# Interface replacements in an antibody Fv against an aminotransferase

The target was an aminotransferase from Actinomycetes: MIEIDSRGSKCPQPIIDLAQGLLRNPAEVEFRLLSDDVATWSDLTAWSRMTGHQVTASTPATFLIRRVRN

Starting Fv, with heavy (HC) and light (LC) chains each numbered sequentially: VH: EVQLVESGGGLVQPGGSLRLSCAASGFHVILYEMHWVRQAPGKGLEWVASIAAILGEKYYADSVKGRFTISADTSKNTAYLQMNSLRAEDTAVYYCARDEGPTPDSPALAYWGQGTLVTVSS VL: DIQMTQSPSSLSASVGDRVTITCRASQSIDDDLAWYQQKPGKAPKLLIYSASSLQSGVPSRFSGSRSGTDFTLTISSLQPEDFATYYCQQDYDTPLTFGQGTKVEIK

Predicted starting complex, target first:
Amino acid sequence: MIEIDSRGSKCPQPIIDLAQGLLRNPAEVEFRLLSDDVATWSDLTAWSRMTGHQVTASTPATFLIRRVRN
Amino acid sequence: EVQLVESGGGLVQPGGSLRLSCAASGFHVILYEMHWVRQAPGKGLEWVASIAAILGEKYYADSVKGRFTISADTSKNTAYLQMNSLRAEDTAVYYCARDEGPTPDSPALAYWGQGTLVTVSS
Amino acid sequence: DIQMTQSPSSLSASVGDRVTITCRASQSIDDDLAWYQQKPGKAPKLLIYSASSLQSGVPSRFSGSRSGTDFTLTISSLQPEDFATYYCQQDYDTPLTFGQGTKVEIK
């Protein structure tokens, strides 16, 4: 599991950081995003719709991402 | 509130260039498929180009491939259409539109700008 | 490329009439078809997506259906504000393609 810490950044930057993490780690399936911007879940949901990857809100400011392979 | 505002249209000679802008508010352009669709005077709708910036994907109609370039600027929340080597048949109103993505429950092109007119004439 | 063949090219009808417009895809596109209304000088407005889903804010007199590669837009009781040109569009694969349009005029 790769952790991506985007706390302090405003959307869409946390989602950009997540997308870059997926590109840099092509073999990794599970990611954890830390983000405290209130728009993160909405943006992450849009990203999930676009990419097909699964997203879950865990604790406050913590989101779990599972890569779905094509 | 989702809004799209096109700009940059005008009169240009054949062989000339223009850059169209689609300024977005109420959402982030990088997180959606953005499209340019054009309509020649008195004619139907023709898809021109698409960008899914977060995926790094761009698509073009054969009629514009090699001449037009679609792009997006995250900091300005704006999509662009760079049009080079313009021809008379490129004369149209150009609309930008947001696509919700490929899911069966997502609306198609639910949000459109007002359009910007490009006239290619000597 | 997926061709969308729309018919008729134009029609005239009276207020209150049932109007149908058809669109045929040149190949299977599942339910990935949308219907748009466009009035002169305005951007297209989404009416129906996914072949049969009514877009928010669109009157219930509009409906869509699919039979194989044949798609139908129905206006159950035509109103004066329904004068417009209607387009189908497939959202299955690039290039995205539109039907040629159907102009609806009132008698």
């Amino acid at each position: 599991m790769i952790e991506i810490d985007s706390r302090g950044s405003k959307c869409p930057q946390p989602i950009i950081d997540l997308a870059q993490g997926l590109l840099r780690n092509p073999a990794e399936v599970e990611f954890r995003l830390l983000s405290d911007d209130v728009a993160t879940w909405s943006d992450l949901t849009a990203w999930s719709r676009m990419t097909g990857h699964q997203v879950t809100a865990s604790t406050p400011a913590t989101f779990l991402i599972r890569r779905v392979r094509n | 509130e989702v809004q799209l505002v096109e700009s940059g249209g005008g009169l240009v000679q054949p062989g000339g260039s223009l850059r169209l802008s689609c300024a977005a508010s109420g959402f982030h352009v990088i997180l959606y498929e953005m499209h340019w669709v054009r309509q020649a005077p008195g004619k139907g709708l023709e898809w021109v180009a698409s960008i899914a910036a977060i995926l790094g994907e761009k698509y073009y109609a054969d009629s514009v491939k090699g001449r037009f370039t679609i792009s997006a600027d995250t900091s300005k929340n704006t999509a662009y259409l760079q049009m080079n080597s313009l021809r008379a048949e490129d004369t149209a109103v150009y609309y930008c539109a947001r696509d919700e993505g490929p899911t069966p429950d997502s609306p198609a092109l639910a949000y459109w700008g007002q359009g910007t007119l490009v006239t290619v004439s000597s | 490329d997926i061709q969308m063949t729309q018919s008729p090219s134009s029609l005239s009808a009276s207020v209150g009439d049932r109007v149908t417009i058809t669109c045929r895809a040149s190949q299977s596109i599942d339910d990935d078809l949308a219907w748009y209304q466009q009035k002169p000088g305005k951007a297209p407005k989404l009416l129906i997506y996914s072949a049969s889903s009514l877009q928010s804010g669109v009157p219930s007199r509009f409906s869509g259906s699919r039979s194989g590669t044949d798609f139908t837009l129905t206006i159950s009781s035509l109103q004066p504000e329904d004068f417009a040109t209607y387009y189908c569009q497939q959202d299955y694969d690039t290039p995205l393609t539109f039907g040629q349009g159907t102009k609806v005029e009132i008698k």

All structures and binding outcomes were predictions based on modelled interfaces, not measurements.

## The first HC loop and its neighbours

Trial 1 changed HC histidine 28 to glutamate, tyrosine 32 to leucine and glutamate 100 to serine. It ranked far lower than the starting design, which remained the current lead. HC His28 had rested against target Cys11 and Pro12 and hydrogen-bonded to Asp43, which a glutamate might repel. The variant could not be placed reliably, leaving its contacts unknown.

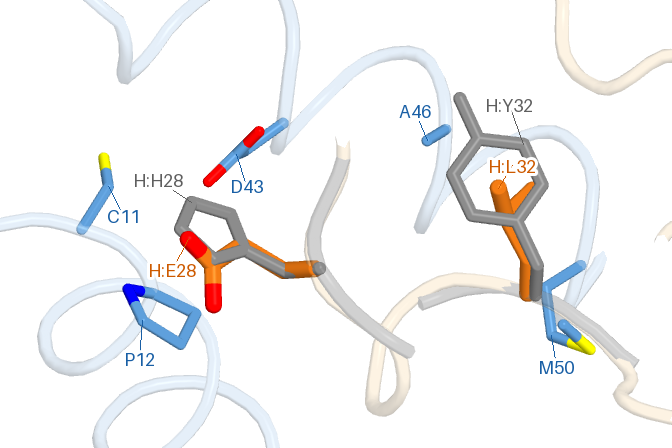
HC histidine 28 to glutamate and tyrosine 32 to leucine, overlaid on the earlier pose (old side chains gray, new orange), with target Cys11, Pro12, Asp43 and Ala46 in blue. Throughout, dashed lines are the polar contacts of just the one model drawn; the discussion ignores those that don't recur across predictions.

Trial 2 combined HC leucine 31 to phenylalanine, glutamate 33 to leucine and proline 102 to isoleucine. Predicted binding was much weaker, with no dependable arrangement of the complex. HC Leu31 had fitted against target Ile15 and Asp43, and HC Glu33 against target Met50. The bulkier ring may have crowded the first site, although its effect was not isolated.

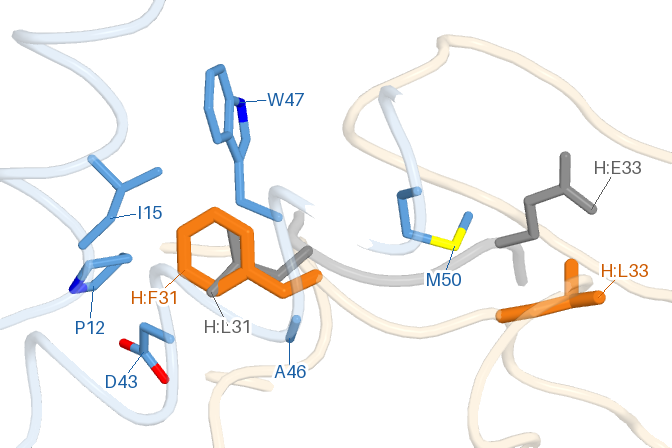
HC leucine 31 to phenylalanine and glutamate 33 to leucine, with target Ile15, Asp43 and Met50.

In trial 3, HC histidine 28 to tyrosine, tyrosine 32 to valine and leucine 55 to alanine were together predicted to be very damaging. HC Tyr32 had covered target Ala46, and HC Leu55 had met target Met50 and Thr51. The new orientation was uncertain, but shortening both side chains plausibly left this helix less buried.

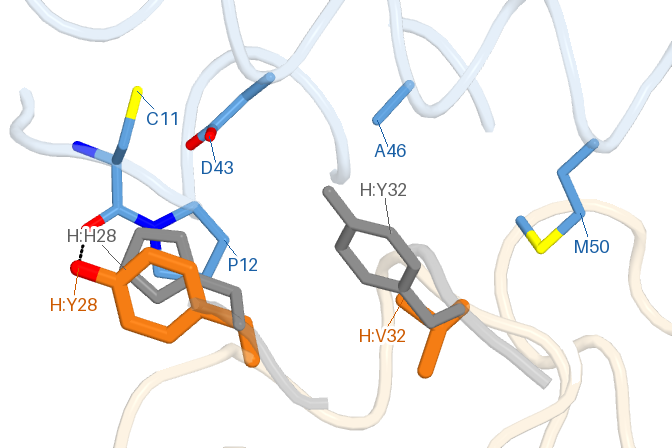
HC histidine 28 to tyrosine and tyrosine 32 to valine, with target Cys11, Pro12, Asp43 and Ala46.

Trial 4 paired HC tyrosine 32 to asparagine with proline 102 to leucine. The variant ranked far worse and had no well-defined position. It lacked the ring that had lain on target Ala46. HC Pro102 had only grazed target Arg49, but proline restricts the backbone, so its removal may have loosened the third loop.

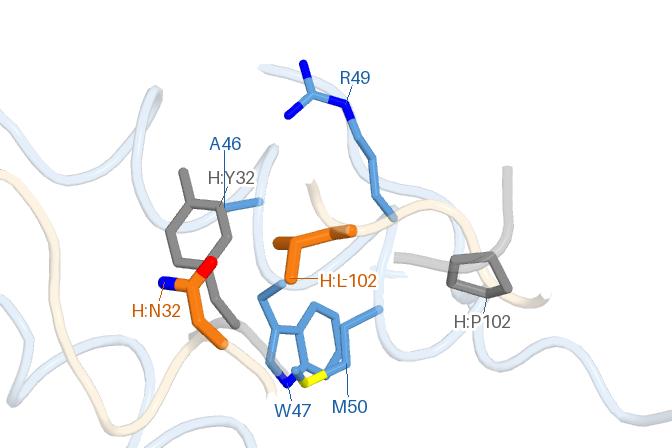
HC tyrosine 32 to asparagine and proline 102 to leucine, with target Ala46, Arg49 and Met50.

Trial 5 changed HC leucine 31 to arginine and alanine 52 to threonine. By the model, this design was much less likely to bind, and its contacts were unresolved. Arginine could in principle pair with target Asp43, but it also brought charge to a site beside nonpolar Ile15. Threonine added a branch where HC Ala52 had lightly touched target Met50.

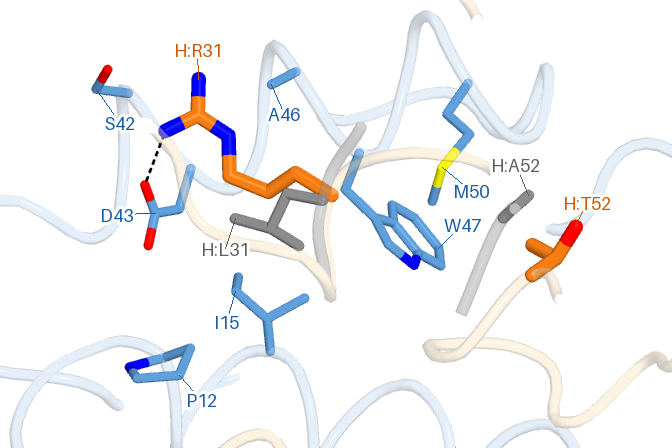
HC leucine 31 to arginine and alanine 52 to threonine, with target Ile15, Asp43 and Met50.

## The target's helical face

Trial 6 introduced HC tyrosine 32 to serine and isoleucine 54 to arginine. It ranked far lower and yielded no trustworthy complex. HC Ile54 had sat on a hydrophobic patch formed by target Ile16, Ala19 and Trp47. Burying a charge there would probably be costly, while serine offered little surface to cover target Ala46.

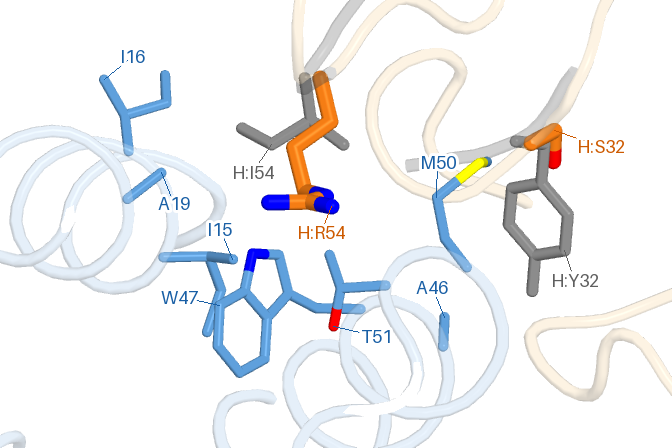
HC isoleucine 54 to arginine and tyrosine 32 to serine, overlaid on the earlier pose, with target Ile16, Ala19, Ala46 and Trp47.

With HC glutamate 33 to lysine and isoleucine 54 to proline, trial 7 gave much weaker predicted binding. No new contacts could be assigned. Proline may have bent the second loop and fallen short of target Ile16, Ala19 and Trp47, though the lysine, at a position facing target Met50, could also have contributed.

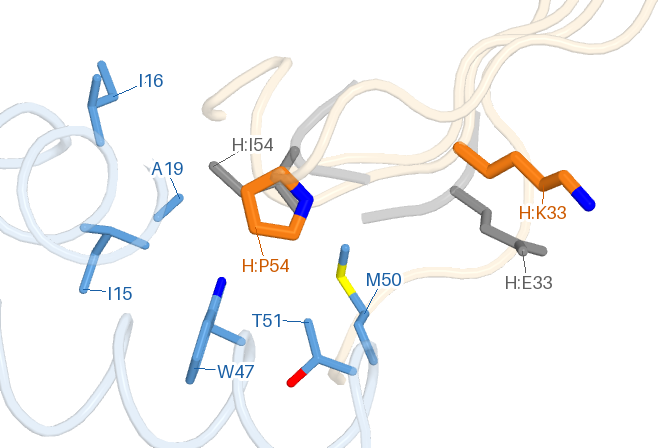
HC isoleucine 54 to proline and glutamate 33 to lysine, with target Ile16, Ala19, Trp47 and Met50.

Trial 8 changed HC tyrosine 32 to arginine and leucine 55 to methionine. It ranked worse, and its placement was doubtful. Methionine preserved hydrophobic character at the position facing target Met50 and Thr51, whereas arginine exchanged the ring over target Ala46 for a flexible, charged chain. Either could have caused the decline.

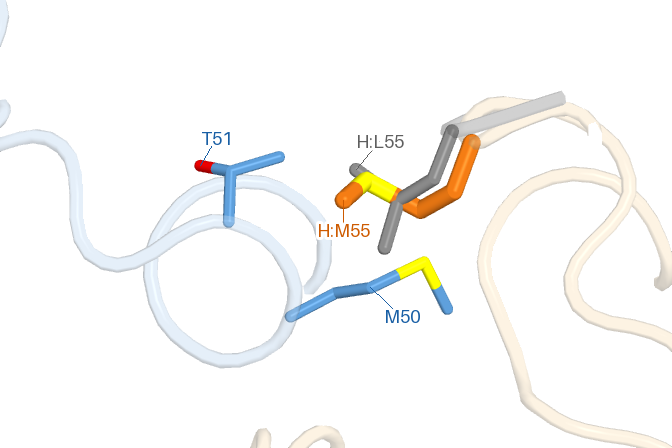
HC leucine 55 to methionine, with target Met50 and Thr51.

Trial 9 combined HC isoleucine 30 to tyrosine, leucine 31 to glycine and glutamate 100 to leucine. The set was predicted to be highly damaging and left the interface undefined. HC Ile30 had nestled against target Pro12 and Ile16, where tyrosine may have been too large. Glycine removed the side chain that had met target Ile15 and Asp43.

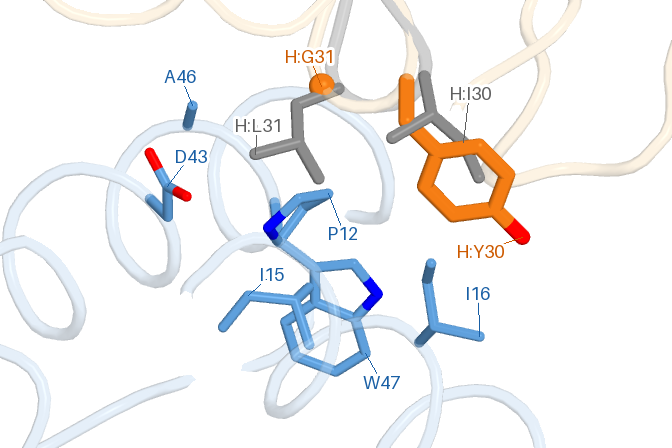
HC isoleucine 30 to tyrosine and leucine 31 to glycine, overlaid on the earlier pose, with target Pro12, Ile15, Ile16 and Asp43.

Trial 10 paired HC glutamate 33 to arginine with glutamate 100 to aspartate. It ranked higher and became the current lead, carrying both replacements forward. Like their predecessors, HC Arg33 lay against target Met50 and HC Asp100 only brushed target Arg49. Elsewhere, HC Leu31 gained contact with target Pro12 and HC Ile54 with target Ile15, while HC His28 lost its hydrogen bond to target Asp43. A small shift may have improved hydrophobic packing, but contacts at the replaced positions did not explain the gain.

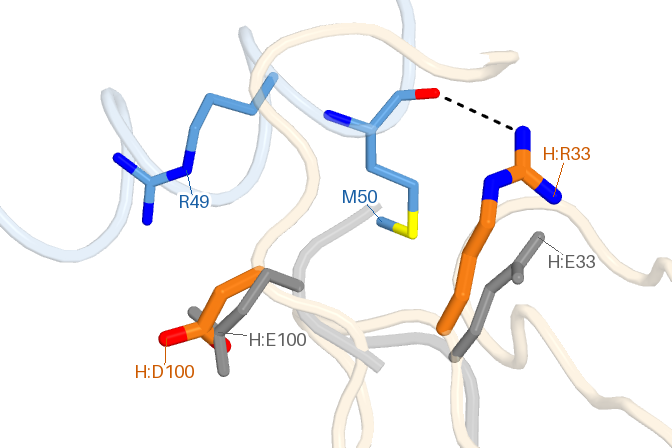
HC glutamate 33 to arginine and glutamate 100 to aspartate, with target Arg49 and Met50.

Trial 11 changed HC isoleucine 54 to asparagine and proline 104 to leucine. It ranked far below the current lead and could not be positioned with confidence. HC Ile54 had contacted target Ile15, Ile16, Ala19, Trp47 and Met50, whereas HC Pro104 had merely skimmed target Arg49 through Gly52. Asparagine resembles isoleucine in size, so its polarity was a plausible liability in that hydrophobic patch.

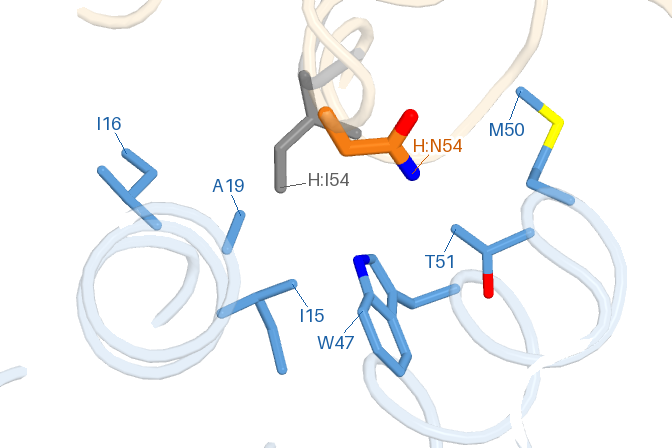
HC isoleucine 54 to asparagine, with target Ile15, Ile16, Ala19, Trp47 and Met50.

In trial 12, HC leucine 31 to lysine and leucine 55 to valine made binding much less likely, by the model. The resulting geometry was unreliable. HC Leu31 had touched target Pro12, Ile15 and Asp43, a partly nonpolar site that may have suited lysine poorly. Valine had less reach toward target Met50 and Thr51.

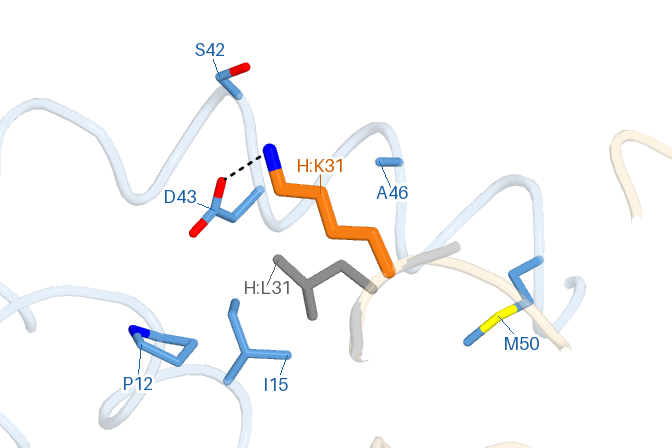
HC leucine 31 to lysine, with target Pro12, Ile15 and Asp43.

Trial 13 introduced HC leucine 31 to serine and tyrosine 32 to phenylalanine. Predicted binding was far weaker, without a settled orientation. Phenylalanine retained a ring for target Ala46, suggesting that serine's inability to cover target Pro12 and Ile15 mattered. A role for the missing tyrosine hydroxyl could not be excluded.

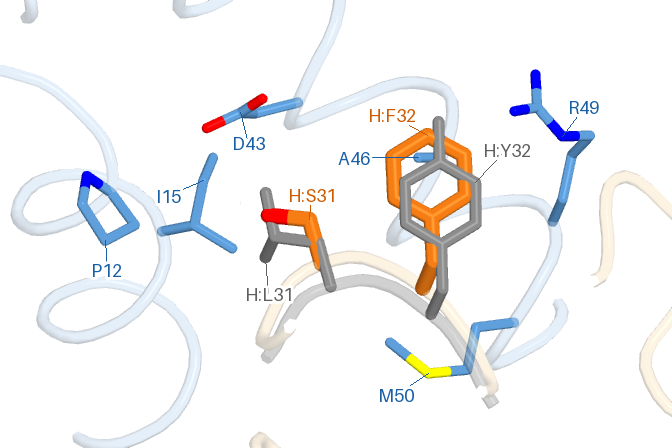
HC leucine 31 to serine and tyrosine 32 to phenylalanine, with target Pro12, Ile15, Ala46 and Arg49.

## The helix end around target Arg49 and Met50

Trial 14 changed HC alanine 52 to leucine and glycine 101 to lysine, and ranked lower. In the current lead, HC Ala52 had lain against target Met50 and HC Gly101 had grazed target Arg49, but neither larger residue kept a consistent contact. The Fv apparently shifted, as HC Leu31, Arg33 and Ile54 lost target Pro12, Met50 and Ile15, respectively. HC His28 regained its hydrogen bond to target Asp43, and HC Tyr32 and Thr74 reached target Met50 and Pro12, respectively, evidently without compensating.

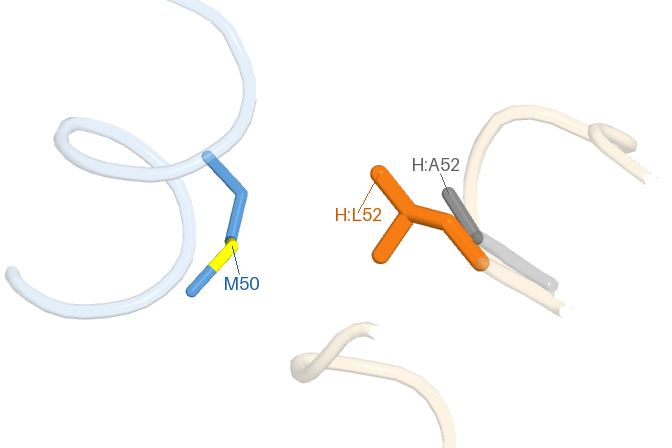
HC alanine 52 to leucine, with target Met50.

Trial 15 combined HC histidine 28 to lysine, aspartate 100 to tyrosine and glycine 101 to tyrosine. The combination was predicted to be damaging. HC Lys28 kept the contacts with target Cys11 and Pro12 and added a salt bridge to Asp43, while HC Tyr101 leaned on target Arg49. However, HC Tyr100 found no stable partner, and HC Leu31 and Ile54 lost target Pro12 and Met50, respectively. The lost hydrophobic packing may have outweighed the new charge pair.

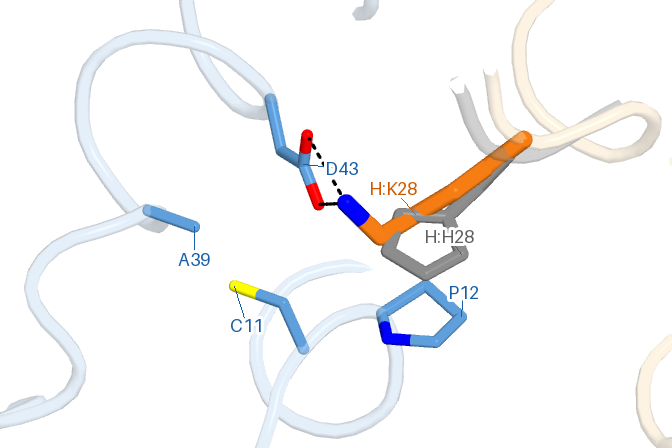
HC histidine 28 to lysine, with target Cys11, Pro12 and Asp43.

Trial 16 changed HC alanine 52 to serine, threonine 103 to tyrosine and proline 104 to threonine. It ranked far higher, and all three replacements entered the current lead. Where HC Thr103 had scarcely reached target Arg49, HC Tyr103 spread across target Arg49, Met50, Thr51 and Gly52. It also hydrogen-bonded to target Asn70 and, backbone to backbone, to Arg49. HC Ser52 and Thr104 made only glancing contacts with target Met50 and Arg49, respectively.

Elsewhere, HC Pro102 settled onto target Met50 and HC His28 recovered its hydrogen bond to target Asp43, although HC Leu31 lost target Pro12 and HC Ile54 lost target Ile15. Tyrosine, offering both a broad ring and a polar tip, seemed the likeliest source of the gain, but the accompanying replacements may have helped position it.

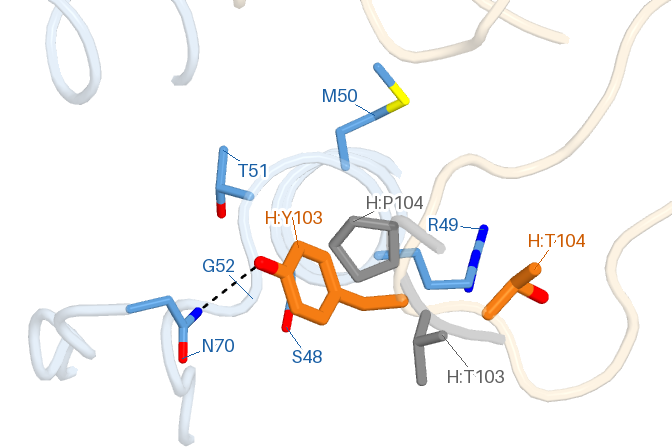
HC threonine 103 to tyrosine and proline 104 to threonine, with target Arg49, Met50, Thr51, Gly52 and Asn70.

Trial 17 paired HC proline 102 to isoleucine with tyrosine 103 to threonine. Predicted binding was much weaker, no credible complex emerged, and the current lead was retained. The variant gave up both the proline on target Met50 and the tyrosine spanning the helix end. This supported a role for that stretch of the third loop without separating the two residues.

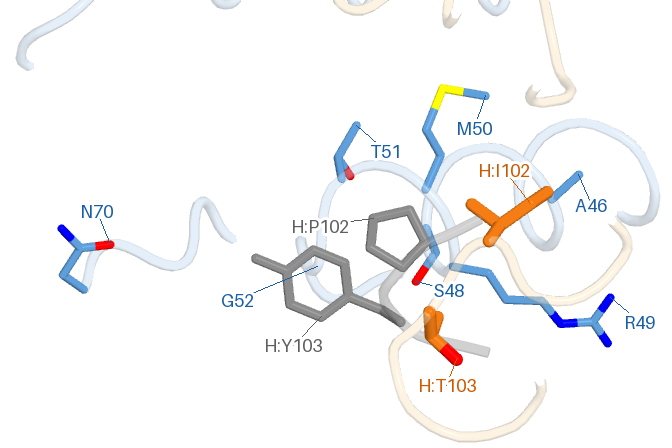
HC tyrosine 103 to threonine and proline 102 to isoleucine, with target Arg49, Met50, Gly52 and Asn70.

## The whole interface

The trial 16 design was the best overall and ranked far above the start, with a confidently predicted interface. It carried HC Arg33, Ser52, Asp100, Tyr103 and Thr104, and the LC was unchanged.

Final Fv: VH: EVQLVESGGGLVQPGGSLRLSCAASGFHVILYRMHWVRQAPGKGLEWVASISAILGEKYYADSVKGRFTISADTSKNTAYLQMNSLRAEDTAVYYCARDDGPYTDSPALAYWGQGTLVTVSS VL: DIQMTQSPSSLSASVGDRVTITCRASQSIDDDLAWYQQKPGKAPKLLIYSASSLQSGVPSRFSGSRSGTDFTLTISSLQPEDFATYYCQQDYDTPLTFGQGTKVEIK

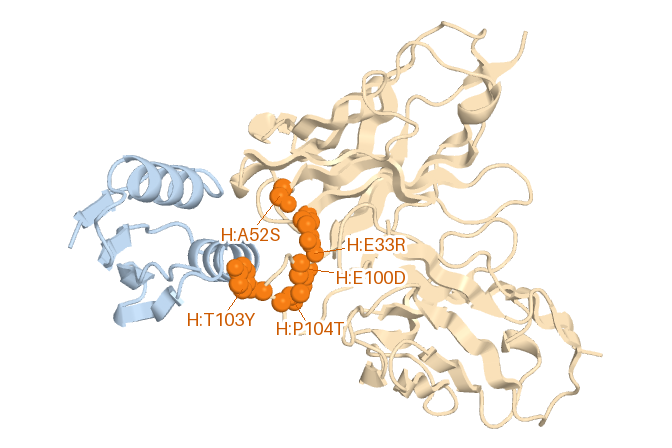
The final complex, with the target pale blue, the Fv pale orange and side chains differing from the start as orange spheres.

The predictions favored aliphatic side chains against the target's helical face: HC Ile30 on target Pro12 and Ile16, HC Leu31 on target Ile15 and Asp43, HC Ile54 on target Ile16, Ala19 and Trp47, and HC Leu55 on target Met50. Around these, they favored rings able to both pack and hydrogen-bond: HC His28 at target Cys11, Pro12 and Asp43, HC Tyr32 at target Ala46 and Arg49, and HC Tyr103 across the helix end to target Asn70. HC Pro102 added packing on target Met50, as did HC framework Thr74 on target Pro12.

Because replacements always came in groups, preferences at single positions remained inferences. The predictions argued against charged, polar, tiny or aromatic residues at HC 31, charge, polarity or proline at HC 54, and residues larger than serine at HC 52. Every variant that gave up HC Tyr32 or Pro102 also ranked lower. Overall, they favored preserving the hydrophobic centre while extending an aromatic, hydrogen-bonding side chain over its edge.